# Fitting a helical minibinder to an acidic HEAT repeat surface

The surface this binder covers is a stretch of helices rich in glutamate and aspartate, interrupted by a patch of aromatic and other nonpolar side chains. It belongs to a HEAT repeat domain-containing protein from Eubacteriales. The binder, an 82-residue minibinder, meets it with two helices joined by a loop.

Target sequence: MLFSKKTPEEKMEKLVHRKAWGELSEYMFKDKEHKIALAQALGTSETEEAIDLLMELVESKDQDILEAACESLKKVGDDHNTTELLRILQTIPEENEPLRKKISETIQVLHKRG

Starting binder: MDEEIDEQIEKVRQMEDALERMLKRVARRLRIARAQPRRRSHRVPIRMIANLLHKMRELIVELYEAKRQLRELIRRARRRRR

Here is the predicted structure of the unmutated complex.
Amino acid sequence: MLFSKKTPEEKMEKLVHRKAWGELSEYMFKDKEHKIALAQALGTSETEEAIDLLMELVESKDQDILEAACESLKKVGDDHNTTELLRILQTIPEENEPLRKKISETIQVLHKRG
Amino acid sequence: MDEEIDEQIEKVRQMEDALERMLKRVARRLRIARAQPRRRSHRVPIRMIANLLHKMRELIVELYEAKRQLRELIRRARRRRR
């Protein structure tokens, strides 16, 4: 196996482990599929830099991106992150129940960690 | 009432904590941008920092208003006791 094609997820996971935050930040301006893969990869790191990017992905307010980012926050975040999630929740219209529900669920999970 | 004052104090404290965390996010983004090789574009880090600074400005305005409301609650409580 002299050369194997890496998936976007595999490439991003390596960048996360190398703490290449500058390179990772460039994916914030790529298409939706890249942003979802980025959100998933950031969930492998319990660093403040990864959480910063996850919060920015939640702020996209795209259902699929937000869900991936929230799932990663459940893995690597803690109670300190709930205040910013509450502020984001306040910016989402009451009619958008799926987005609001996902953020509320995430807040509850992080609160339980104390 | 004392309950209103206590609630407003906690609101102010939460806003101050949120501002401190946002300042730490700006500092982290600045360190990341400064560590990048010169050949990389700075457009991405500049946009992210500008967005954070905009949110900080909004929070600073809200904090100023929350503190003003706290001062008014205290003034009203003093007037009621006279």
């Amino acid at each position: 196996m002299l050369f194997s094609k890496k998936t976007p997820e595999e490439k991003m996971e390596k960048l996360v482990h190398r703490k290449a935050w500058g390179e990772l930040s460039e994916y914030m301006f790529k298409d939706k599929e890249h942003k979802i893969a980025l959100a998933q990869a950031l969930g492998t790191s319990e660093t403040e830099e990864a959480i910063d990017l996850l919060m920015e992905l939640v702020e996209s307010k795209d259902q699929d991106i937000l869900e991936a980012a929230c799932e990663s926050l459940k893995k690597v975040g803690d109670d300190h992150n709930t205040t910013e999630l509450l502020r984001i929740l306040q910016t989402i219209p009451e009619e958008n129940e799926p987005l609001r529900k996902k953020i509320s669920e995430t807040i509850q999970v992080l609160h339980k960690r104390g | 009432m004392d309950e209103e004052i206590d609630e407003q104090i906690e609101k102010v404290r939460q806003m101050e904590d949120a501002l401190e965390r946002m300042l730490k996010r700006v500092a982290r983004r600045l360190r990341i941008a400064r560590a990048q090789p010169r050949r990389r574009s700075h457009r991405v880090p500049i946009r992210m920092i500008a967005n954070l600074l905009h949110k900080m400005r909004e929070l600073i305005v809200e904090l100023y208003e929350a503190k003003r409301q706290l001062r008014e609650l205290i003034r009203r409580a003093r007037r009621r006791r006279r």

Every structure here, and every verdict on whether a change helps, hurts or leaves binding alone, is computed rather than measured. Each variant is made from and compared with the parent, meaning the best design so far.

## Along the acidic ridge

Q: What does tyrosine in place of the binder's Leu52 do?

A: Computed binding goes down sharply. Leu52, on helix 2, only grazes the target's Glu56, and with tyrosine there the binder has no reliable placement. The larger ring may be hard to accommodate, though so faint a contact explains little. The starting design remains the parent.

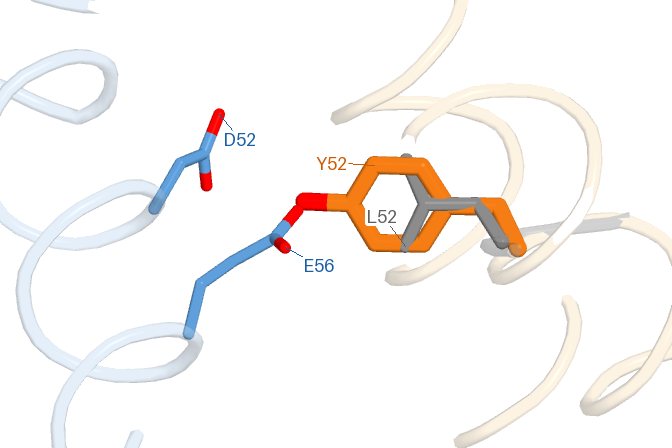
Tyrosine in place of Leu52, laid onto the parent's pose near target Asp52 and Glu56, with the old side chain gray, the new one orange and target residues blue. The close-ups each come from a single predicted structure, whose polar contacts are dashed; some don't hold up in repeat predictions, and the text doesn't count them.

Q: What about alanine in place of Gln14, together with tyrosine in place of Leu52?

A: This variant is also a much poorer predicted binder, and its position on the target is uncertain. In the parent, Gln14 on helix 1 makes no lasting contact. Trimming it does not make up for the tyrosine.

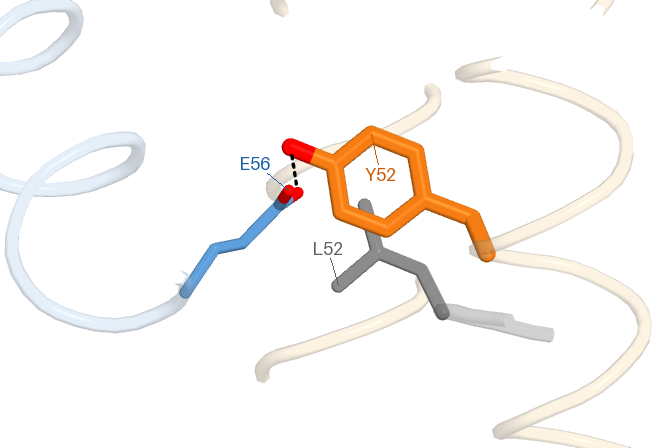
Tyrosine in place of Leu52, beside target Glu56.

Q: How does the binder fare with tyrosine in place of both Arg25 and Lys55?

A: The modelled interaction gets far weaker, with no dependable arrangement of the complex. Arg25 on helix 1 forms salt bridges, or pairings of opposite charges, with the target's Asp52, Glu56 and Glu84. Lys55 on helix 2 pairs with target Glu59. Neutral tyrosines cannot do this, which probably matters, although the two changes cannot be judged separately.

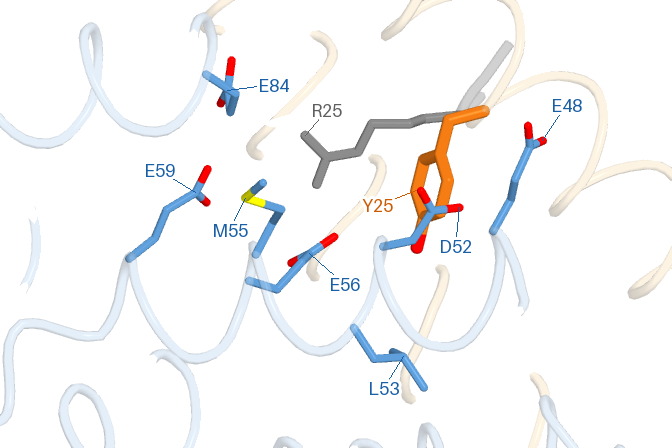
Tyrosine in place of Arg25, overlaid on the parent's pose among target residues including Asp52, Glu56 and Glu84.

## Helix 2 and its neighbours on helix 1

Q: What follows from alanine in place of Val44 and isoleucine in place of Pro45?

A: The modelled interface improves greatly, and this variant becomes the parent. Ala44 sits against the target's Ser25, Glu26 and Phe29, as valine did. Ile45 reaches target Gly22, whereas proline had no consistent partner.

Contacts on helix 1 shift too. Binder Asp17 now touches target Thr83, and binder Arg21 rests on target Glu84 and hydrogen-bonds to the backbone of target His80. The binder's Arg25, Arg28 and Arg29 lose contacts with the target's Glu56, Glu49 and Ser25, respectively. Proline lacks the backbone hydrogen that helps hold a helix together, so replacing it may let helix 2 seat better, but the smaller side chain at position 44 could also contribute.

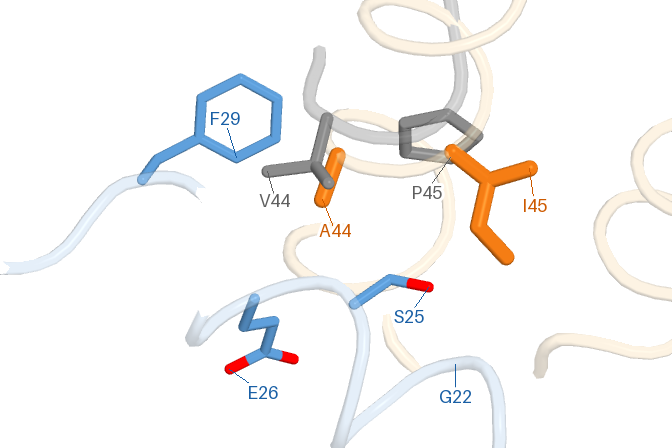
Alanine in place of Val44 and isoleucine in place of Pro45, with target Gly22, Ser25, Glu26 and Phe29.

Q: What happens with asparagine in place of Arg25 and arginine in place of Met48?

A: The variant is predicted to bind much more weakly and finds no clear docking position. In the parent, Met48 nestles among the target's Ser25, Met28, Phe29 and Leu53, while Arg25 pairs with target Asp52 and Glu84. Putting a charge into a largely nonpolar patch could be costly, as could losing the salt bridges.

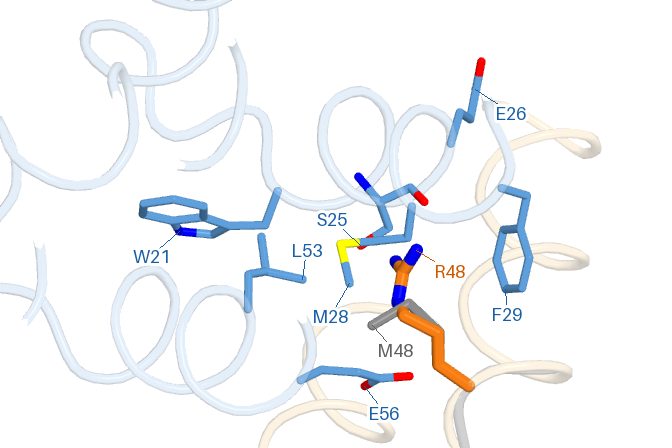
Arginine in place of Met48, set on the parent's pose near target Ser25, Met28, Phe29 and Leu53.

Q: Does valine in place of Leu59 make a difference?

A: Computed binding goes down steeply, and the binder's placement becomes unreliable. Leu59 on helix 2 leans against the target's Arg87. Valine is shorter and less suited to helices, so it may fall short of that side chain or unsettle the helix.

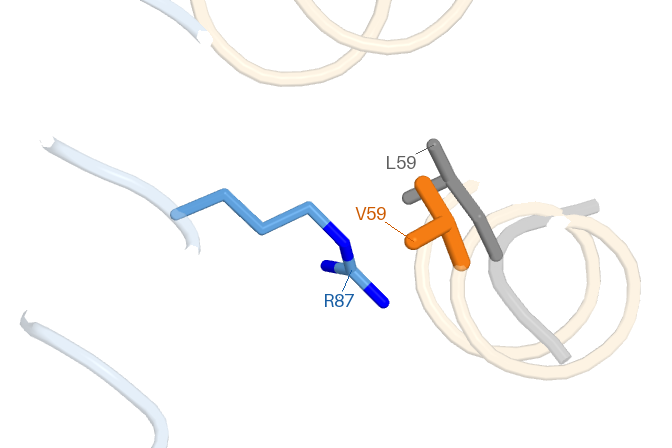
Valine in place of Leu59, superimposed on the parent's pose beside target Arg87.

Q: And arginine in place of Lys55?

A: This is a better predicted binder, and it takes over as parent. Lysine pairs with the target's Glu59. Arginine keeps that salt bridge and also engages target Glu56, plausibly because its broad charged tip can span neighbouring carboxylates. On helix 1, binder Ala18 gains contact with target Thr83 and Glu84, and binder Met22 with that same glutamate.

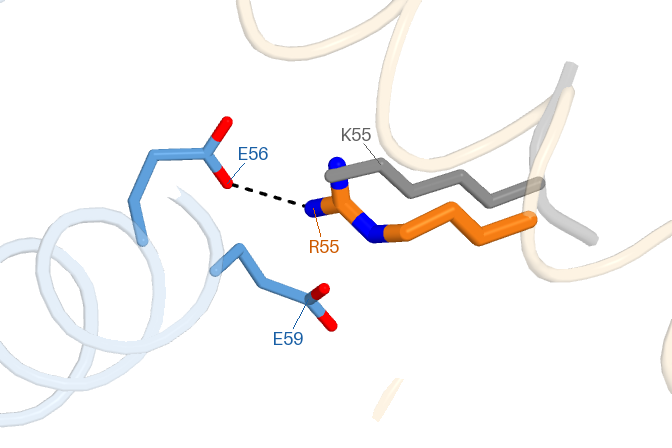
Arginine in place of Lys55, with target Glu56 and Glu59.

Q: What does lysine in place of Arg25 do?

A: The modelled interaction gets weaker, so arginine stays. Arg25 lies against the target's Asp52 and Met55 and pairs with its Glu84. Lysine forms salt bridges with both acids but no longer touches the methionine. The binder's Asp17 and Ala18 also lose contacts with target Thr83, although new contacts appear elsewhere. Charge alone seems insufficient here, and arginine's packing may count as well.

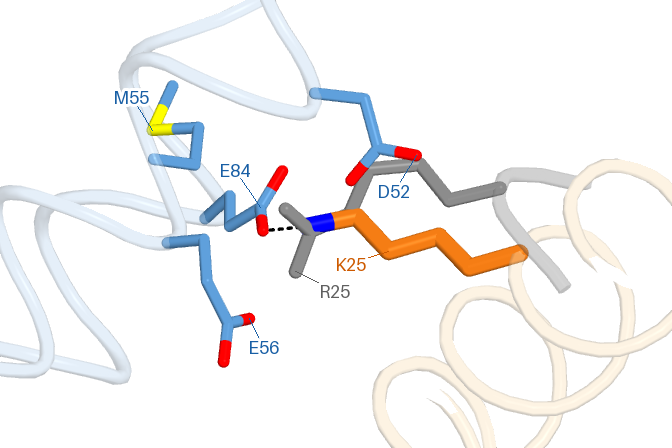
Lysine in place of Arg25, with target Asp52, Met55, Glu56 and Glu84.

Q: How does glycine in place of Glu62 turn out?

A: The modelled interface deteriorates badly, leaving no well-defined complex. Glu62 on helix 2 forms a salt bridge with the target's Arg87, a positive spot on this mostly acidic surface. Glycine removes the charge and tends to loosen helices, and either effect could be responsible.

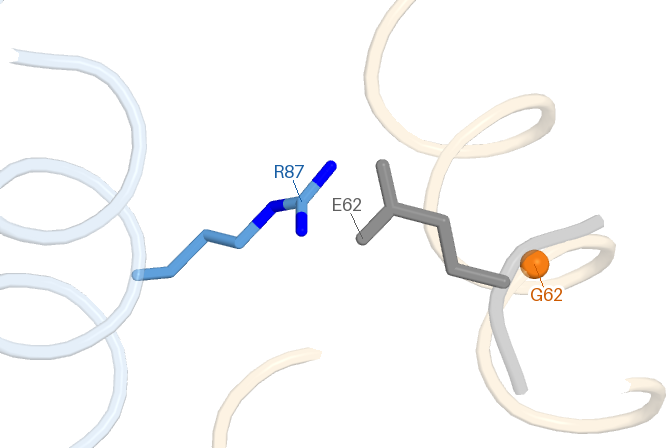
Glycine in place of Glu62, laid onto the parent's pose next to target Arg87.

## The connecting loop

Q: What comes of asparagine in place of Arg38?

A: Computed binding is about unchanged, and the parent is kept. Arg38, in the binder's loop, rests on the target's Glu23 and pairs with its Glu26. Asparagine only brushes Glu26, while binder Ser41 gains packing against it. This salt bridge appears dispensable.

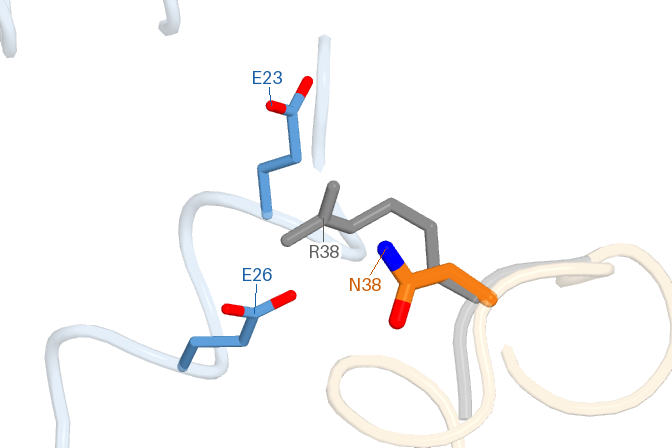
Asparagine in place of Arg38, with target Glu23 and Glu26.

Q: What about glutamate in place of Arg38?

A: The result is a far poorer predicted binder. Glu38 holds no stable contact, probably because the target's Glu23 and Glu26, which arginine touched, repel it. Binder Arg40 picks up a salt bridge to target Glu26, but binder Ser41 loses its hydrogen bond to the backbone of target Gly22, and binder Ala18 comes away from target Glu84.

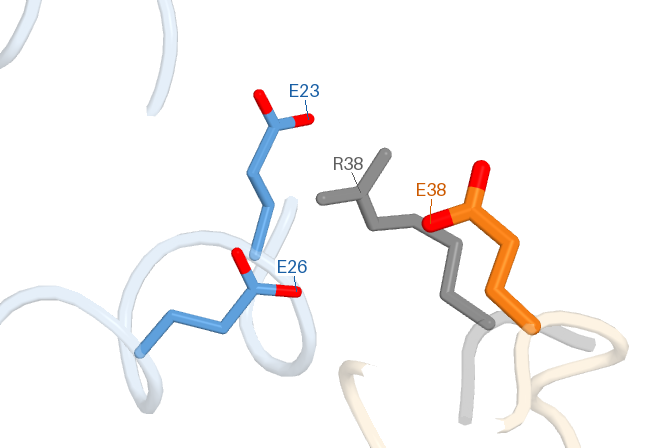
Glutamate in place of Arg38, with target Glu23 and Glu26.

Q: And isoleucine in place of Arg38?

A: Computed binding goes down a long way, with no trustworthy placement of the binder. Losing the salt bridge to target Glu26 cannot be the whole reason, since asparagine loses it harmlessly. A branched, greasy side chain may suit neither the loop's shape nor its charged surroundings.

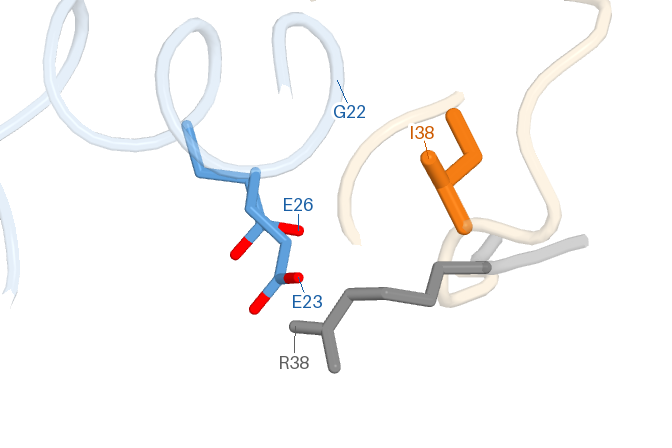
Isoleucine in place of Arg38, overlaid on the parent's pose near target Gly22, Glu23 and Glu26.

## Across the faces of both helices

Q: Does lysine in place of Arg21 matter?

A: The modelled interaction stays about as strong, and the change is not carried forward. Both side chains reach from helix 1 to lie against the target's His80 and Glu84. Lysine lacks arginine's hydrogen bond to the histidine's backbone, which suggests that this bond adds little.

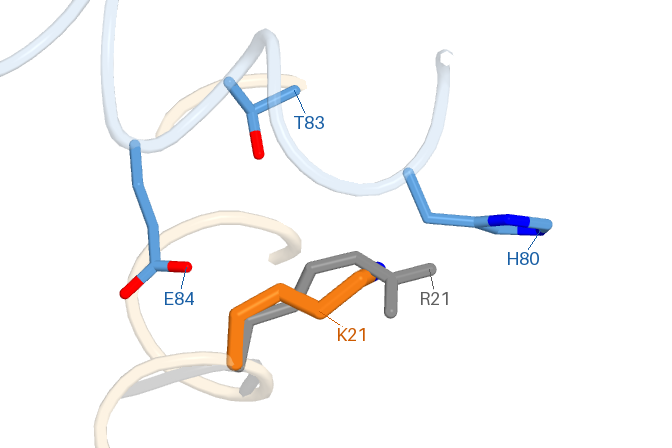
Lysine in place of Arg21, with target His80, Thr83 and Glu84.

Q: What is the effect of lysine in place of Ala18?

A: The variant is predicted to bind far more weakly, and no convincing complex emerges. Ala18 on helix 1 fits against the target's Thr83 and Glu84, with its backbone hydrogen-bonded to the threonine. Such a close approach probably leaves no room for lysine, even with an acid nearby.

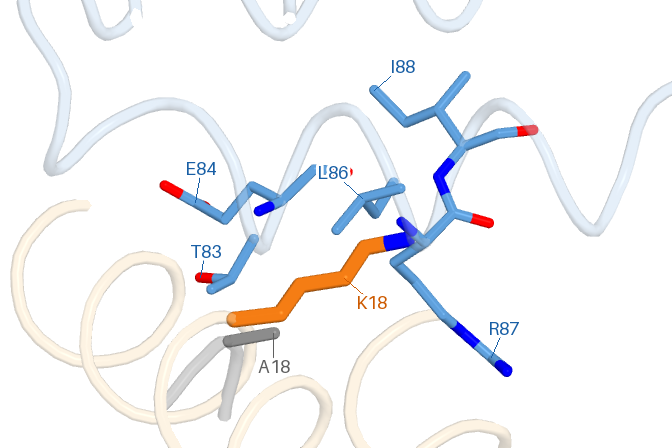
Lysine in place of Ala18, set on the parent's pose near target Thr83, Glu84 and Arg87.

Q: How does leucine in place of Met48 combine with tyrosine in place of Leu52?

A: The modelled interface deteriorates severely, and the binder's position is unresolved. The parent's Met48 touches the target's Ser25, Met28, Phe29, Leu53 and Glu56, while its Leu52 has no persistent contact. Leucine might fit that patch less well than flexible methionine. However, the tyrosine alone does great harm in the starting design, so leucine's own effect is unknown.

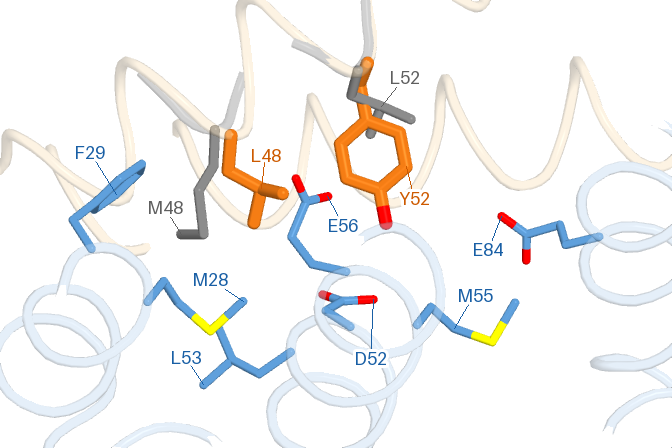
Leucine in place of Met48 and tyrosine in place of Leu52, laid onto the parent's pose near target Met28, Phe29, Leu53 and Glu56.

Q: What happens with lysine in place of Arg25 and methionine in place of Arg40?

A: The modelled interaction gets much weaker, with no settled binding position, so the parent stands. Its Arg25 contacts the target's Asp52, Met55 and Glu84, and its Arg40, early in helix 2, lies against target Glu26. Lysine at position 25 is already a setback alone. Removing a positive charge beside that glutamate plausibly deepens the loss.

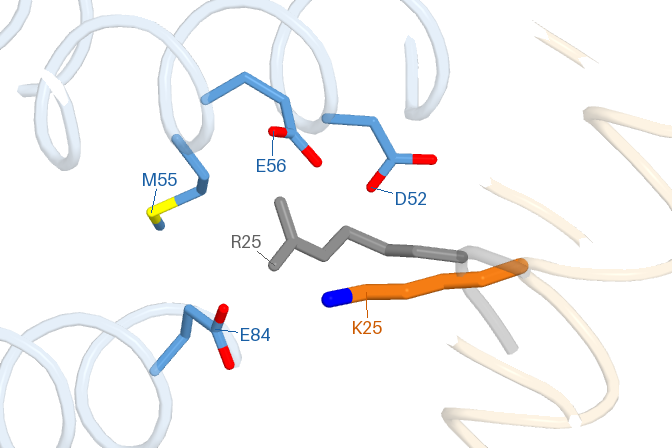
Lysine in place of Arg25, shown with target Asp52, Met55, Glu56 and Glu84.

## The whole interface

The best design overall carries alanine in place of Val44, isoleucine in place of Pro45 and arginine in place of Lys55. It is a far better predicted binder than the start, and its interface is modelled with confidence.

Final binder: MDEEIDEQIEKVRQMEDALERMLKRVARRLRIARAQPRRRSHRAIIRMIANLLHRMRELIVELYEAKRQLRELIRRARRRRR

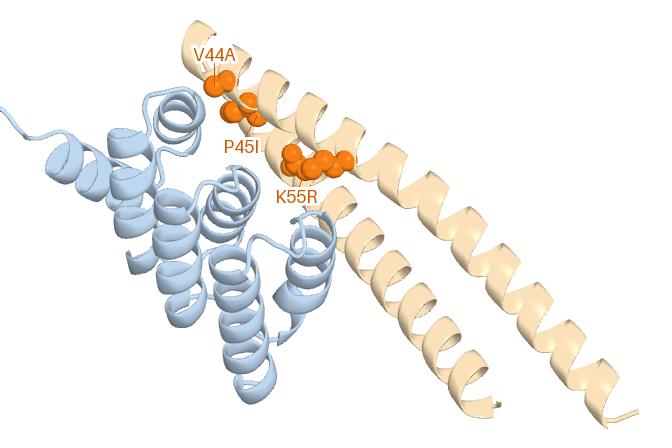
The final complex, with the target pale blue, the binder pale orange and the changed side chains Ala44, Ile45 and Arg55 as orange spheres.

The predictions favor a binder that meets this target's acids with arginine. It outperforms lysine at binder position 25, by target Asp52, Met55 and Glu84, and at position 55, by target Glu56 and Glu59. The binder's Arg28 and Arg29 also form salt bridges, though neither is varied. Position 21 accepts either arginine or lysine, and loop position 38 either arginine or asparagine.

Around the target's Phe29, the favored arrangement is binder Met48 in the nonpolar patch, with Ala44 and Ile45 taken as a pair. Small Ala18 suits the close approach to target Thr83, while the binder's Leu59 and Glu62 offer packing and an opposite charge to target Arg87.

On the binder, the predictions argue against tyrosine at 52, lysine at 18, glutamate or isoleucine at 38, valine at 59 and glycine at 62. Even on so acidic a surface, they favor positive charge only where the side chain also fits.